Mutating a nanobody against small nuclear ribonucleoprotein F

The target was small nuclear ribonucleoprotein F, with this sequence: MSESSDISAMQPVNPKPFLKGLVNHRVGVKLKFNSTEYRGTLVSTDNYFNLQLNEAEEFVAGVSHGTLGEIFIRCNNVLYIRELPN

The starting nanobody, numbered sequentially and not by an antibody scheme, was: AVQLQASGGGFVQPGGSLRLSCAASGFTISSYDMGWFRQAPGKEREFVSSISSSGGSTNYADSVKGRFTISRDNSKNTVYLQMNSLRAEDTATYYCAKLEIAGTIIIILYWGQGTQVTVSS

Modelled complex:
Amino acid sequence: MSESSDISAMQPVNPKPFLKGLVNHRVGVKLKFNSTEYRGTLVSTDNYFNLQLNEAEEFVAGVSHGTLGEIFIRCNNVLYIRELPN
Amino acid sequence: AVQLQASGGGFVQPGGSLRLSCAASGFTISSYDMGWFRQAPGKEREFVSSISSSGGSTNYADSVKGRFTISRDNSKNTVYLQMNSLRAEDTATYYCAKLEIAGTIIIILYWGQGTQVTVSS
């Protein structure tokens, strides 16, 4: 049967316009299960919210553990993403 | 202009309670997920709690579960953090944040100004 009334109220909206707005900006990507954060330039995102960073640096408990260059971060590992000042 | 003004911080003894408020202007919180983060001196800013736009879903860092409660009052455009059973390690500047939750990822759209919470004996 038709479900137009519920579907109209729940019309699909692009769920990540703010995430796309971070592309080419420096970001910090915090992981769920430890004190690890990757800081780098967000190169791309996909429809599953996976993240590609360039010039990525790994921070653990606020201490740099070195530069990784280009990395791919699966969405299921991400707690949050934030824009970094620059 | 978007503004998030956190208040209600102060000095409190261990075991005490505080209630933080975050008044929003420049947008309507009813359309956004909201959250609290904190930063102790010399440490990274860390997640504390989030609440969905509907108020039906809340999440907490393991270190505060059972002691802190996030809530929202959309009619006052305000988010709250009730903090009970406070400990010295809860000492930090507390920031509220405008969020979008995409799947399981928190996207931080805007950081508010912080309010200081100091827990000392």
């Amino acid at each position: 049967m038709s479900e137009s009334s519920d579907i109209s109220a729940m019309q699909p909206v692009n769920p990540k316009p703010f995430l796309k707005g971070l592309v080419n900006h420096r970001v910090g990507v915090k992981l769920k299960f430890n004190s690890t954060e990757y800081r780098g330039t967000l190169v791309s995102t996909d429809n599953y919210f996976n993240l590609q960073l360039n010039e990525a640096e790994e921070f653990v408990a606020g201490v740099s553990h070195g530069t990784l260059g280009e990395i791919f971060i699966r969405c299921n590992n991400v707690l949050y993403i934030r824009e970094l000042p620059n | 202009a978007v503004q998030l003004q956190a208040s209600g911080g102060g000095f409190v003894q261990p075991g005490g309670s505080l209630r933080l408020s975050c008044a929003a202007s420049g947008f309507t919180i009813s359309s956004y997920d909201m959250g609290w983060f904190r930063q102790a001196p010399g440490k990274e800013r860390e997640f504390v709690s989030s609440i969905s736009s509907s108020g039906g879903s809340t999440n907490y860092a393991d270190s505060v579960k059972g002691r802190f409660t996030i809530s929202r009052d959309n009619s006052k455009n305000t988010v709250y953090l009730q903090m009970n059973s406070l400990r010295a390690e809860d000492t930090a500047t507390y920031y509220c944040a405008k969020l979008e939750i995409a799947g399981t990822i928190i996207i931080i759209l805007y950081w508010g100004q912080g309010t200081q919470v100091t827990v000392s004996s």

Every structure and outcome here was a computational prediction, and nothing was measured in an assay.

1. The first variant combined T104G and L109D in the nanobody's CDR3, and it scored below the starting sequence. Thr104 had only grazed the target, whereas Leu109 had rested against Phe18 on a target helix. A charged aspartate was plausibly a poor partner for that ring, but the variant had no reliably predicted binding geometry, and the two mutations could not be separated here.

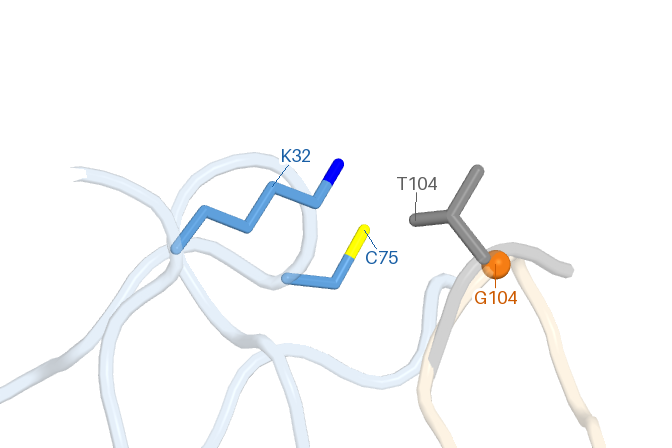
T104G near target Lys32 and Cys75, with the old side chain in gray, the new in orange and target residues in blue. Here and below, any dashes link polar atoms that lie close in one sampled model; the text counts only contacts that most of the models share.

2. Next came I107L with L109V, a pair that underperformed the parent sequence in silico by a wide margin. In CDR3, Ile107 had lain against target Leu19 and Ile81, and Leu109 against target Phe18. Both replacements were hydrophobic, yet the nanobody could no longer be placed with confidence, suggesting that side-chain shape mattered at one or both sites.

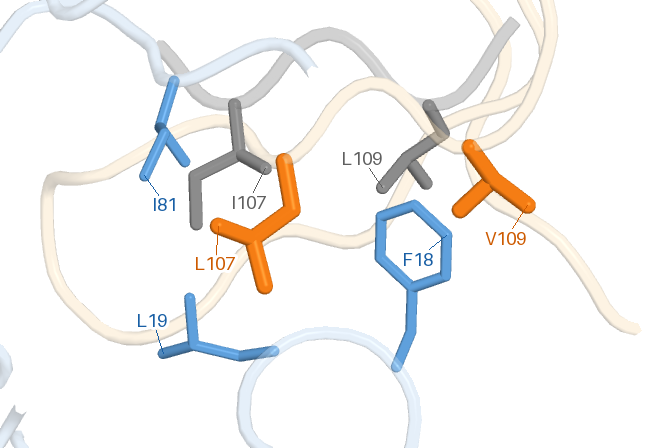
I107L and L109V with target Phe18, Leu19 and Ile81.

3. G103R scored about level with the parent sequence and was not kept. The CDR3 glycine had only brushed target Phe49, while arginine was long enough to lie against the ring. That added contact brought no evident gain in predicted binding.

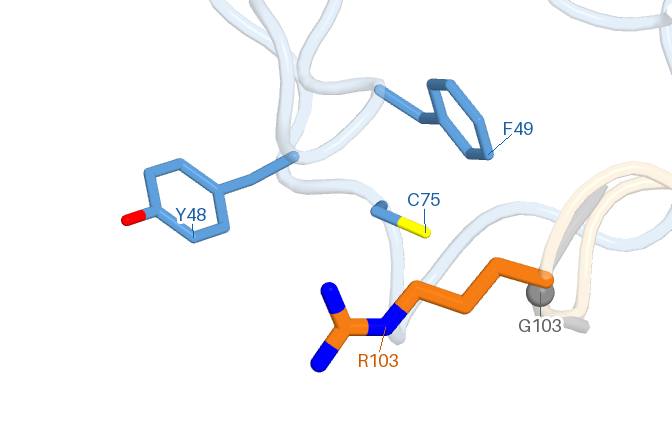
G103R beside target Tyr48, Phe49 and Cys75.

4. With A102I, the outcome was again essentially unchanged, and the parent sequence stayed. This CDR3 alanine had contacted target Phe49, and isoleucine reached target Lys16 as well. The nanobody's Thr104 gained a hydrogen bond to target Lys32, but its Ile105 and Ile107 lost contact with target Phe49 and Ile81, respectively. The gains and losses may have cancelled.

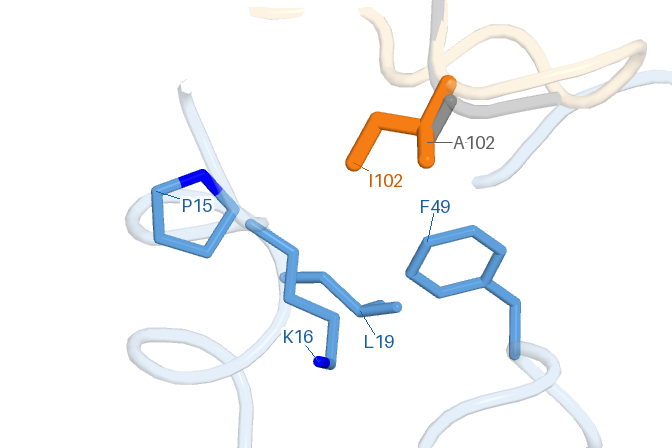
A102I among target Pro15, Lys16, Leu19 and Phe49.

5. A variant carrying E100Y and L109D performed on a par with the parent sequence and was set aside. Glu100 in CDR3 had contacted target Phe18, and tyrosine extended that contact to Val13 and Pro15. Asp109 still lay against target Phe18, which gained the nanobody's Ile107 as a partner and lost Tyr32 of CDR1. The broad tyrosine ring may have offset a cost of the aspartate.

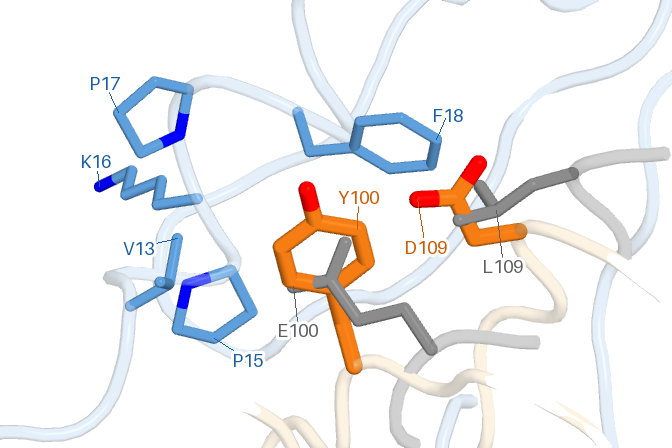
E100Y and L109D with target Val13, Pro15 and Phe18.

6. Pairing A102E with I106F gave a variant that scored far below the parent sequence. Ala102 had sat against target Phe49. Ile106, also in CDR3, had leaned on target Tyr80 while making backbone hydrogen bonds to Leu79 and Ile81 on the same strand. No dependable complex emerged, so a charge beside Phe49 and a bulky ring at the strand pairing both remained possible causes.

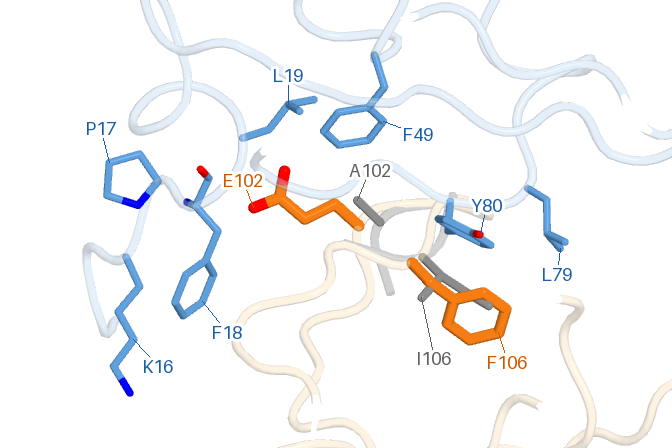
A102E and I106F with target Phe49, Leu79, Tyr80 and nearby residues.

7. T104G on its own outperformed the parent sequence in silico and was carried forward. Threonine had skimmed target Lys32, Cys75, Val78 and Leu79; glycine skimmed only the last two, and the nanobody's Tyr32 lost its contact with target Phe18. The contacts did not explain the gain, though glycine may have let the loop turn more easily. In hindsight, L109D was the likely liability in the first variant.

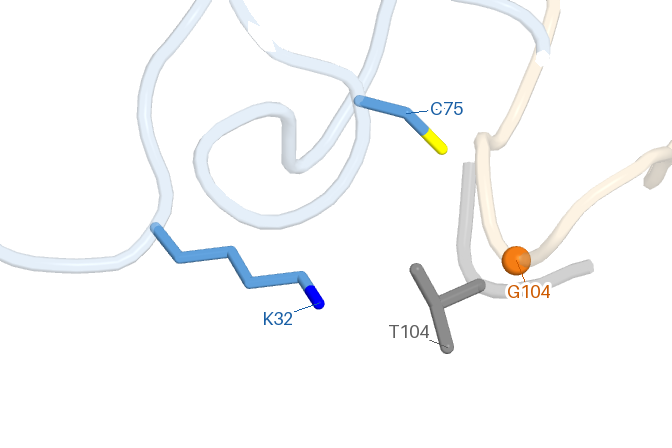
T104G beside target Lys32 and Cys75.

8. I105M, made on the Gly104 background, scored above it and became the new parent sequence. This CDR3 isoleucine had contacted target Phe49, Cys75 and Val78. Methionine kept Val78 and reached the target's strand residues Leu51 and Ile81. Its longer, unbranched side chain probably fitted farther into this hydrophobic patch.

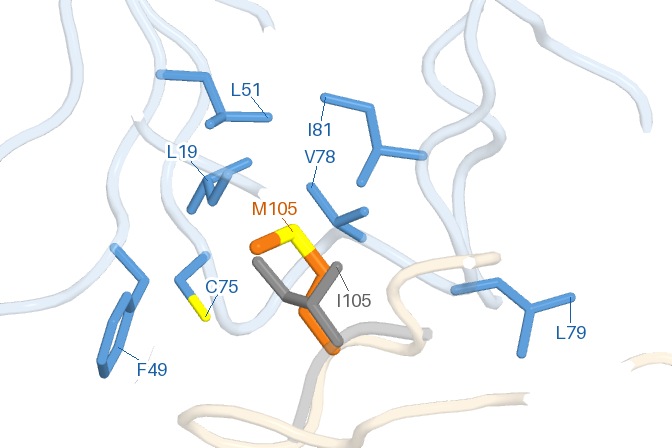
I105M among target Phe49, Leu51, Cys75, Val78 and Ile81.

9. The I107T variant underperformed the parent sequence in silico. Isoleucine had bridged target Phe18 and Leu19 on the helix and Ile81 on the strand, whereas threonine retained only Ile81. The nanobody's Glu100 also lost contact with target Lys16. A smaller, polar side chain seemed unable to fill the nonpolar space between helix and strand.

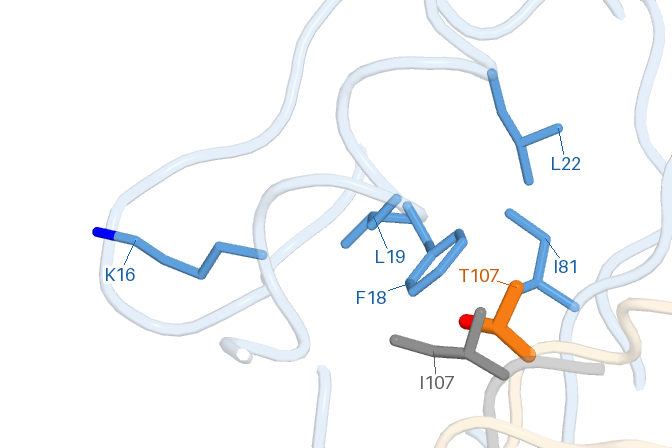
I107T with target Lys16, Phe18, Leu19 and Ile81.

10. I106D scored far below the parent sequence. Isoleucine had covered target Leu79 and Tyr80 while its backbone paired with their strand, and with aspartate the predicted placement became unreliable. Although aspartate has the same backbone groups, a short, charged side chain against this largely nonpolar surface may have made the pairing unfavorable.

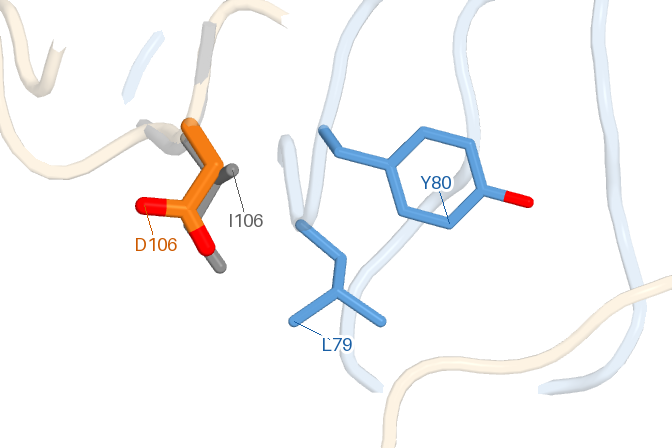
I106D next to target Leu79 and Tyr80.

11. Introducing L109F left the variant scoring below the parent sequence. Phenylalanine contacted target Phe18, just as leucine had. Elsewhere, the nanobody's Met105 traded target Leu51 for Phe49, and its framework residue Glu44 lost a salt bridge to target Arg39. Aromatic rings often pair well, but this one may have nudged the rest of the interface out of position.

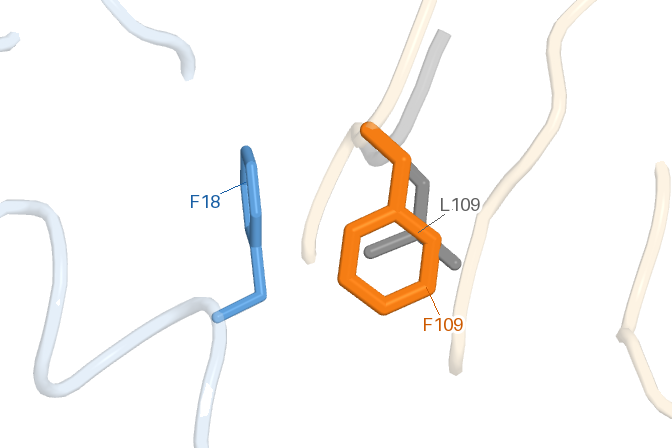
L109F beside target Phe18.

12. At the same position, L109Y also underperformed the parent sequence in silico. Tyrosine kept the contact with target Phe18 and nothing else was gained or lost, so the contacts offered no explanation. The two aromatic variants together suggested that leucine's shape suited this site better than a ring did.

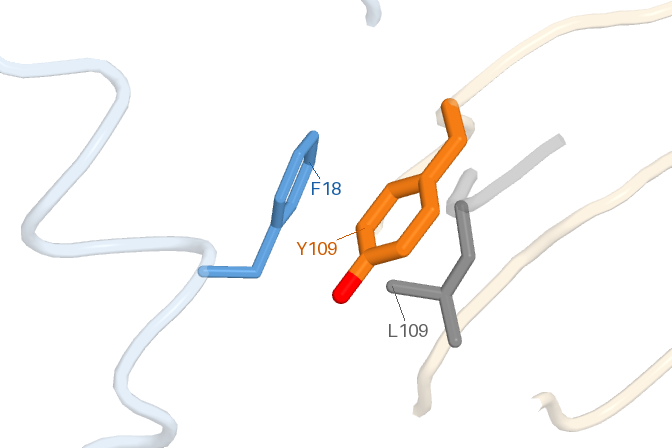
L109Y beside target Phe18.

13. The double mutation G103V and G104N scored far below the parent sequence. Valine settled against target Phe49, which glycine had merely grazed, and asparagine made only glancing contacts. The nanobody's Met105 also picked up Phe49, while its Glu44 lost the salt bridge to target Arg39. These shifts hardly accounted for so large a drop, and replacing both glycines may have strained the loop.

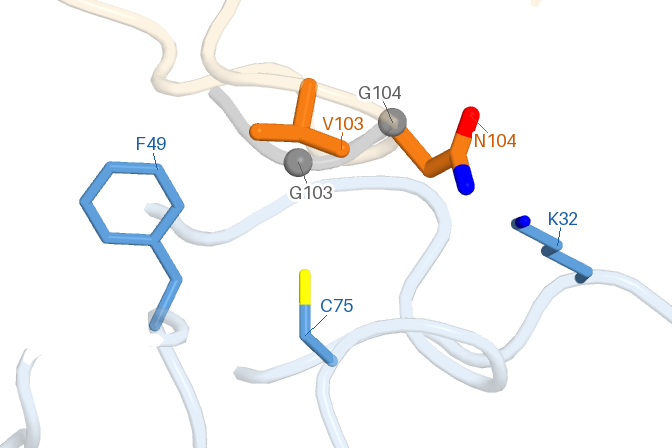
G103V and G104N near target Lys32, Phe49 and Cys75.

14. A102I together with I108V outperformed the parent sequence in silico, and both mutations were kept. Ile102 contacted target Pro15 and Phe49, where alanine had met Lys16 and Phe49. In CDR3, Val108 preserved isoleucine's contact with target Tyr80 and its backbone hydrogen bond to Ile81. The nanobody's Glu100 moved from target Lys16 to Pro15 and Phe18, and its Tyr32 regained Phe18, although its Glu44 lost target Arg39. Better coverage around the start of the helix may have helped. Because A102I had been neutral on an earlier background and I108V was not tried alone, neither could take the credit.

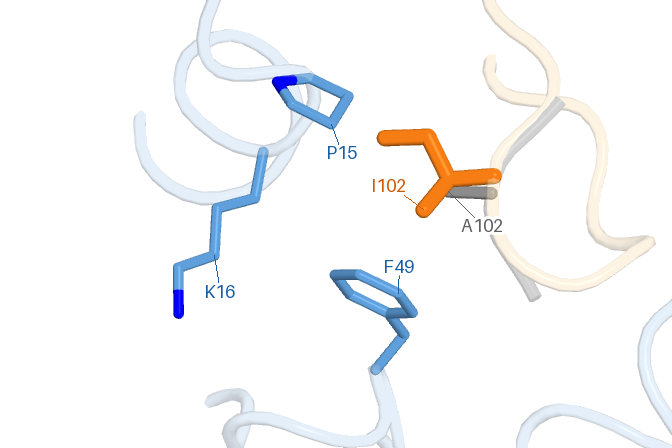
A102I with target Pro15, Lys16 and Phe49.

15. With I102V and G104A, the variant scored below the new parent sequence. Valine held target Phe49 but no longer reached Pro15, and alanine, like glycine, made only faint contacts. The nanobody's Met105 lost target Leu19 and Leu51. Either the shorter side chain at 102 or a stiffer backbone at 104 could have loosened the fit.

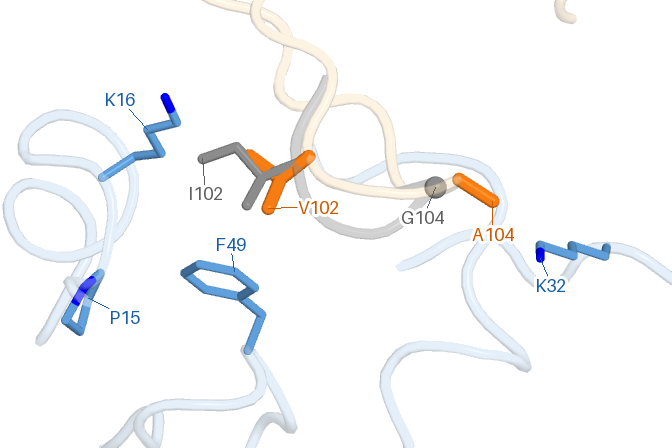
I102V and G104A near target Pro15, Lys16, Lys32 and Phe49.

16. S30G in CDR1, combined with E100Y, roughly matched the parent sequence and was not adopted. Neither serine nor glycine at 30 engaged the target consistently. Glu100 had contacted target Pro15 and Phe18; tyrosine lay along Pro12, Val13 and Pro15 and hydrogen-bonded to the Val13 backbone. The nanobody's Tyr32 also left target Phe18, so contact seemed to have been relocated without being improved.

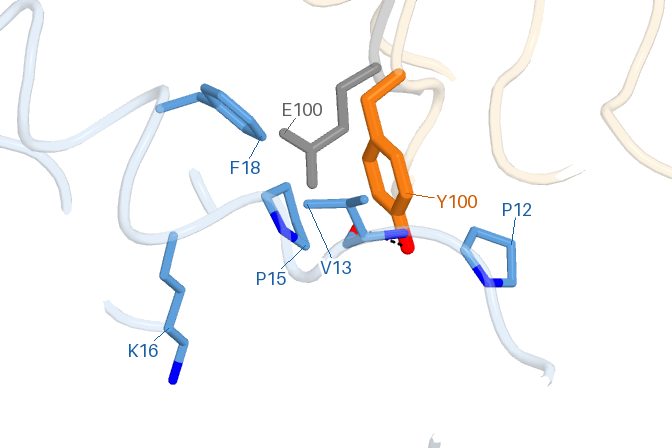
E100Y with target Pro12, Val13, Pro15 and Phe18.

17. M105L underperformed the parent sequence in silico by a large margin. Methionine had nestled among target Leu19, Leu51, Cys75, Val78 and Ile81. Leucine lost Leu51 and Cys75, and a new contact between the nanobody's Val108 and target Arg82 did not compensate. Like the original isoleucine, leucine is branched and shorter than methionine, which pointed to a need for reach and flexibility.

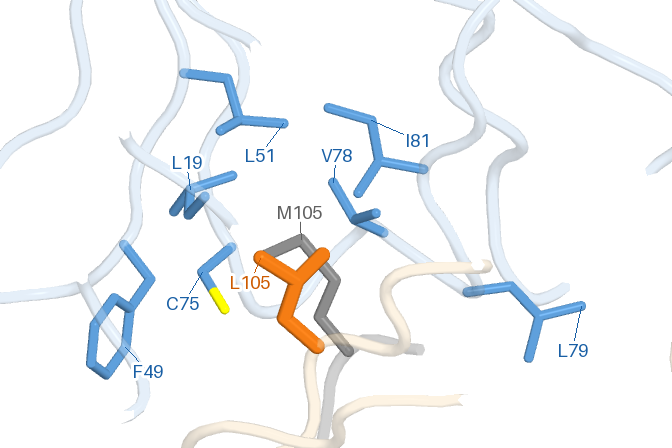
M105L among target Leu19, Leu51, Cys75, Val78 and Ile81.

18. L109D by itself scored far below the parent sequence. Leucine had pressed against target Phe18, which aspartate scarcely reached. The nanobody's Ile107 gained that contact, but its Tyr32, Glu44 and Phe47 lost their packing with target Phe18, Gly62 and Leu79, respectively. A charge here appeared to unsettle even the framework contacts, although it had been tolerated alongside Tyr100 on the starting background.

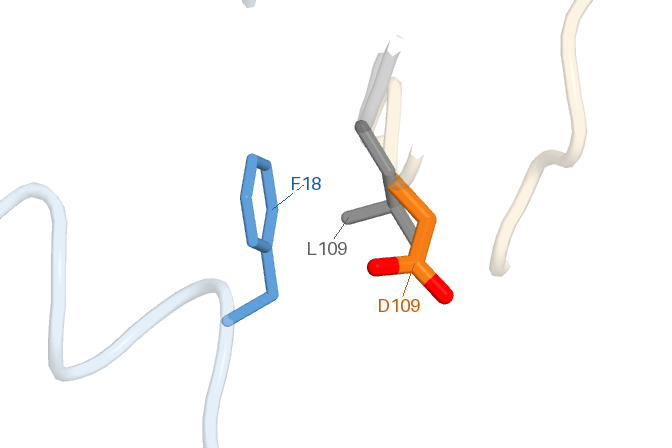
L109D beside target Phe18.

The best design overall was variant 14, which carried A102I, T104G, I105M and I108V. It scored far above the starting nanobody, and its interface was predicted with confidence.

Its sequence was: AVQLQASGGGFVQPGGSLRLSCAASGFTISSYDMGWFRQAPGKEREFVSSISSSGGSTNYADSVKGRFTISRDNSKNTVYLQMNSLRAEDTATYYCAKLEIIGGMIIVLYWGQGTQVTVSS

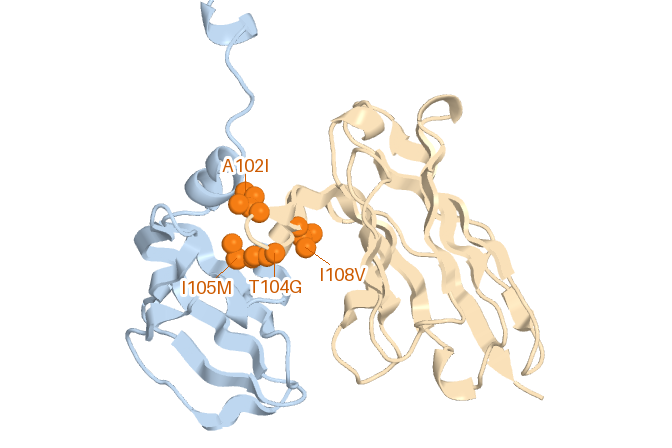
The whole final complex, with the target in pale blue, the nanobody in pale orange and side chains that differ from the start as orange spheres.

The predictions favored a hydrophobic CDR3 paired with the target strand running from Leu79 to Ile81. Nanobody positions 106 and 108 supplied the backbone hydrogen bonds and laid branched aliphatic side chains against target Tyr80. The framework, which was never mutated, flanked this pairing: Phe37, Phe47 and Trp111 met target Tyr80, Leu79 and Arg82, respectively, Arg45 hydrogen-bonded through its backbone to target Tyr80, and Glu44 formed a salt bridge with target Lys30.

Between the target's helix and strands, the favored nanobody residues were a long, flexible methionine at 105, reaching target Leu51, and isoleucine at 107, spanning target Leu19 and Ile81. Leucine at 109 was the preferred partner for target Phe18, and glycine was preferred at 104. Isoleucine at 102 and valine at 108 were favored as a pair, while larger residues such as Tyr100 or Arg103 gave no clear advantage in the variants tried.

The predictions argued against aspartate at 106 and, in most settings, at 109, a small polar residue at 107, aromatic rings at 109, branched substitutes for Met105, and replacing both glycines at 103 and 104. Hydrophobicity alone was not enough for this surface, since predicted binding also depended on the length and shape of each side chain.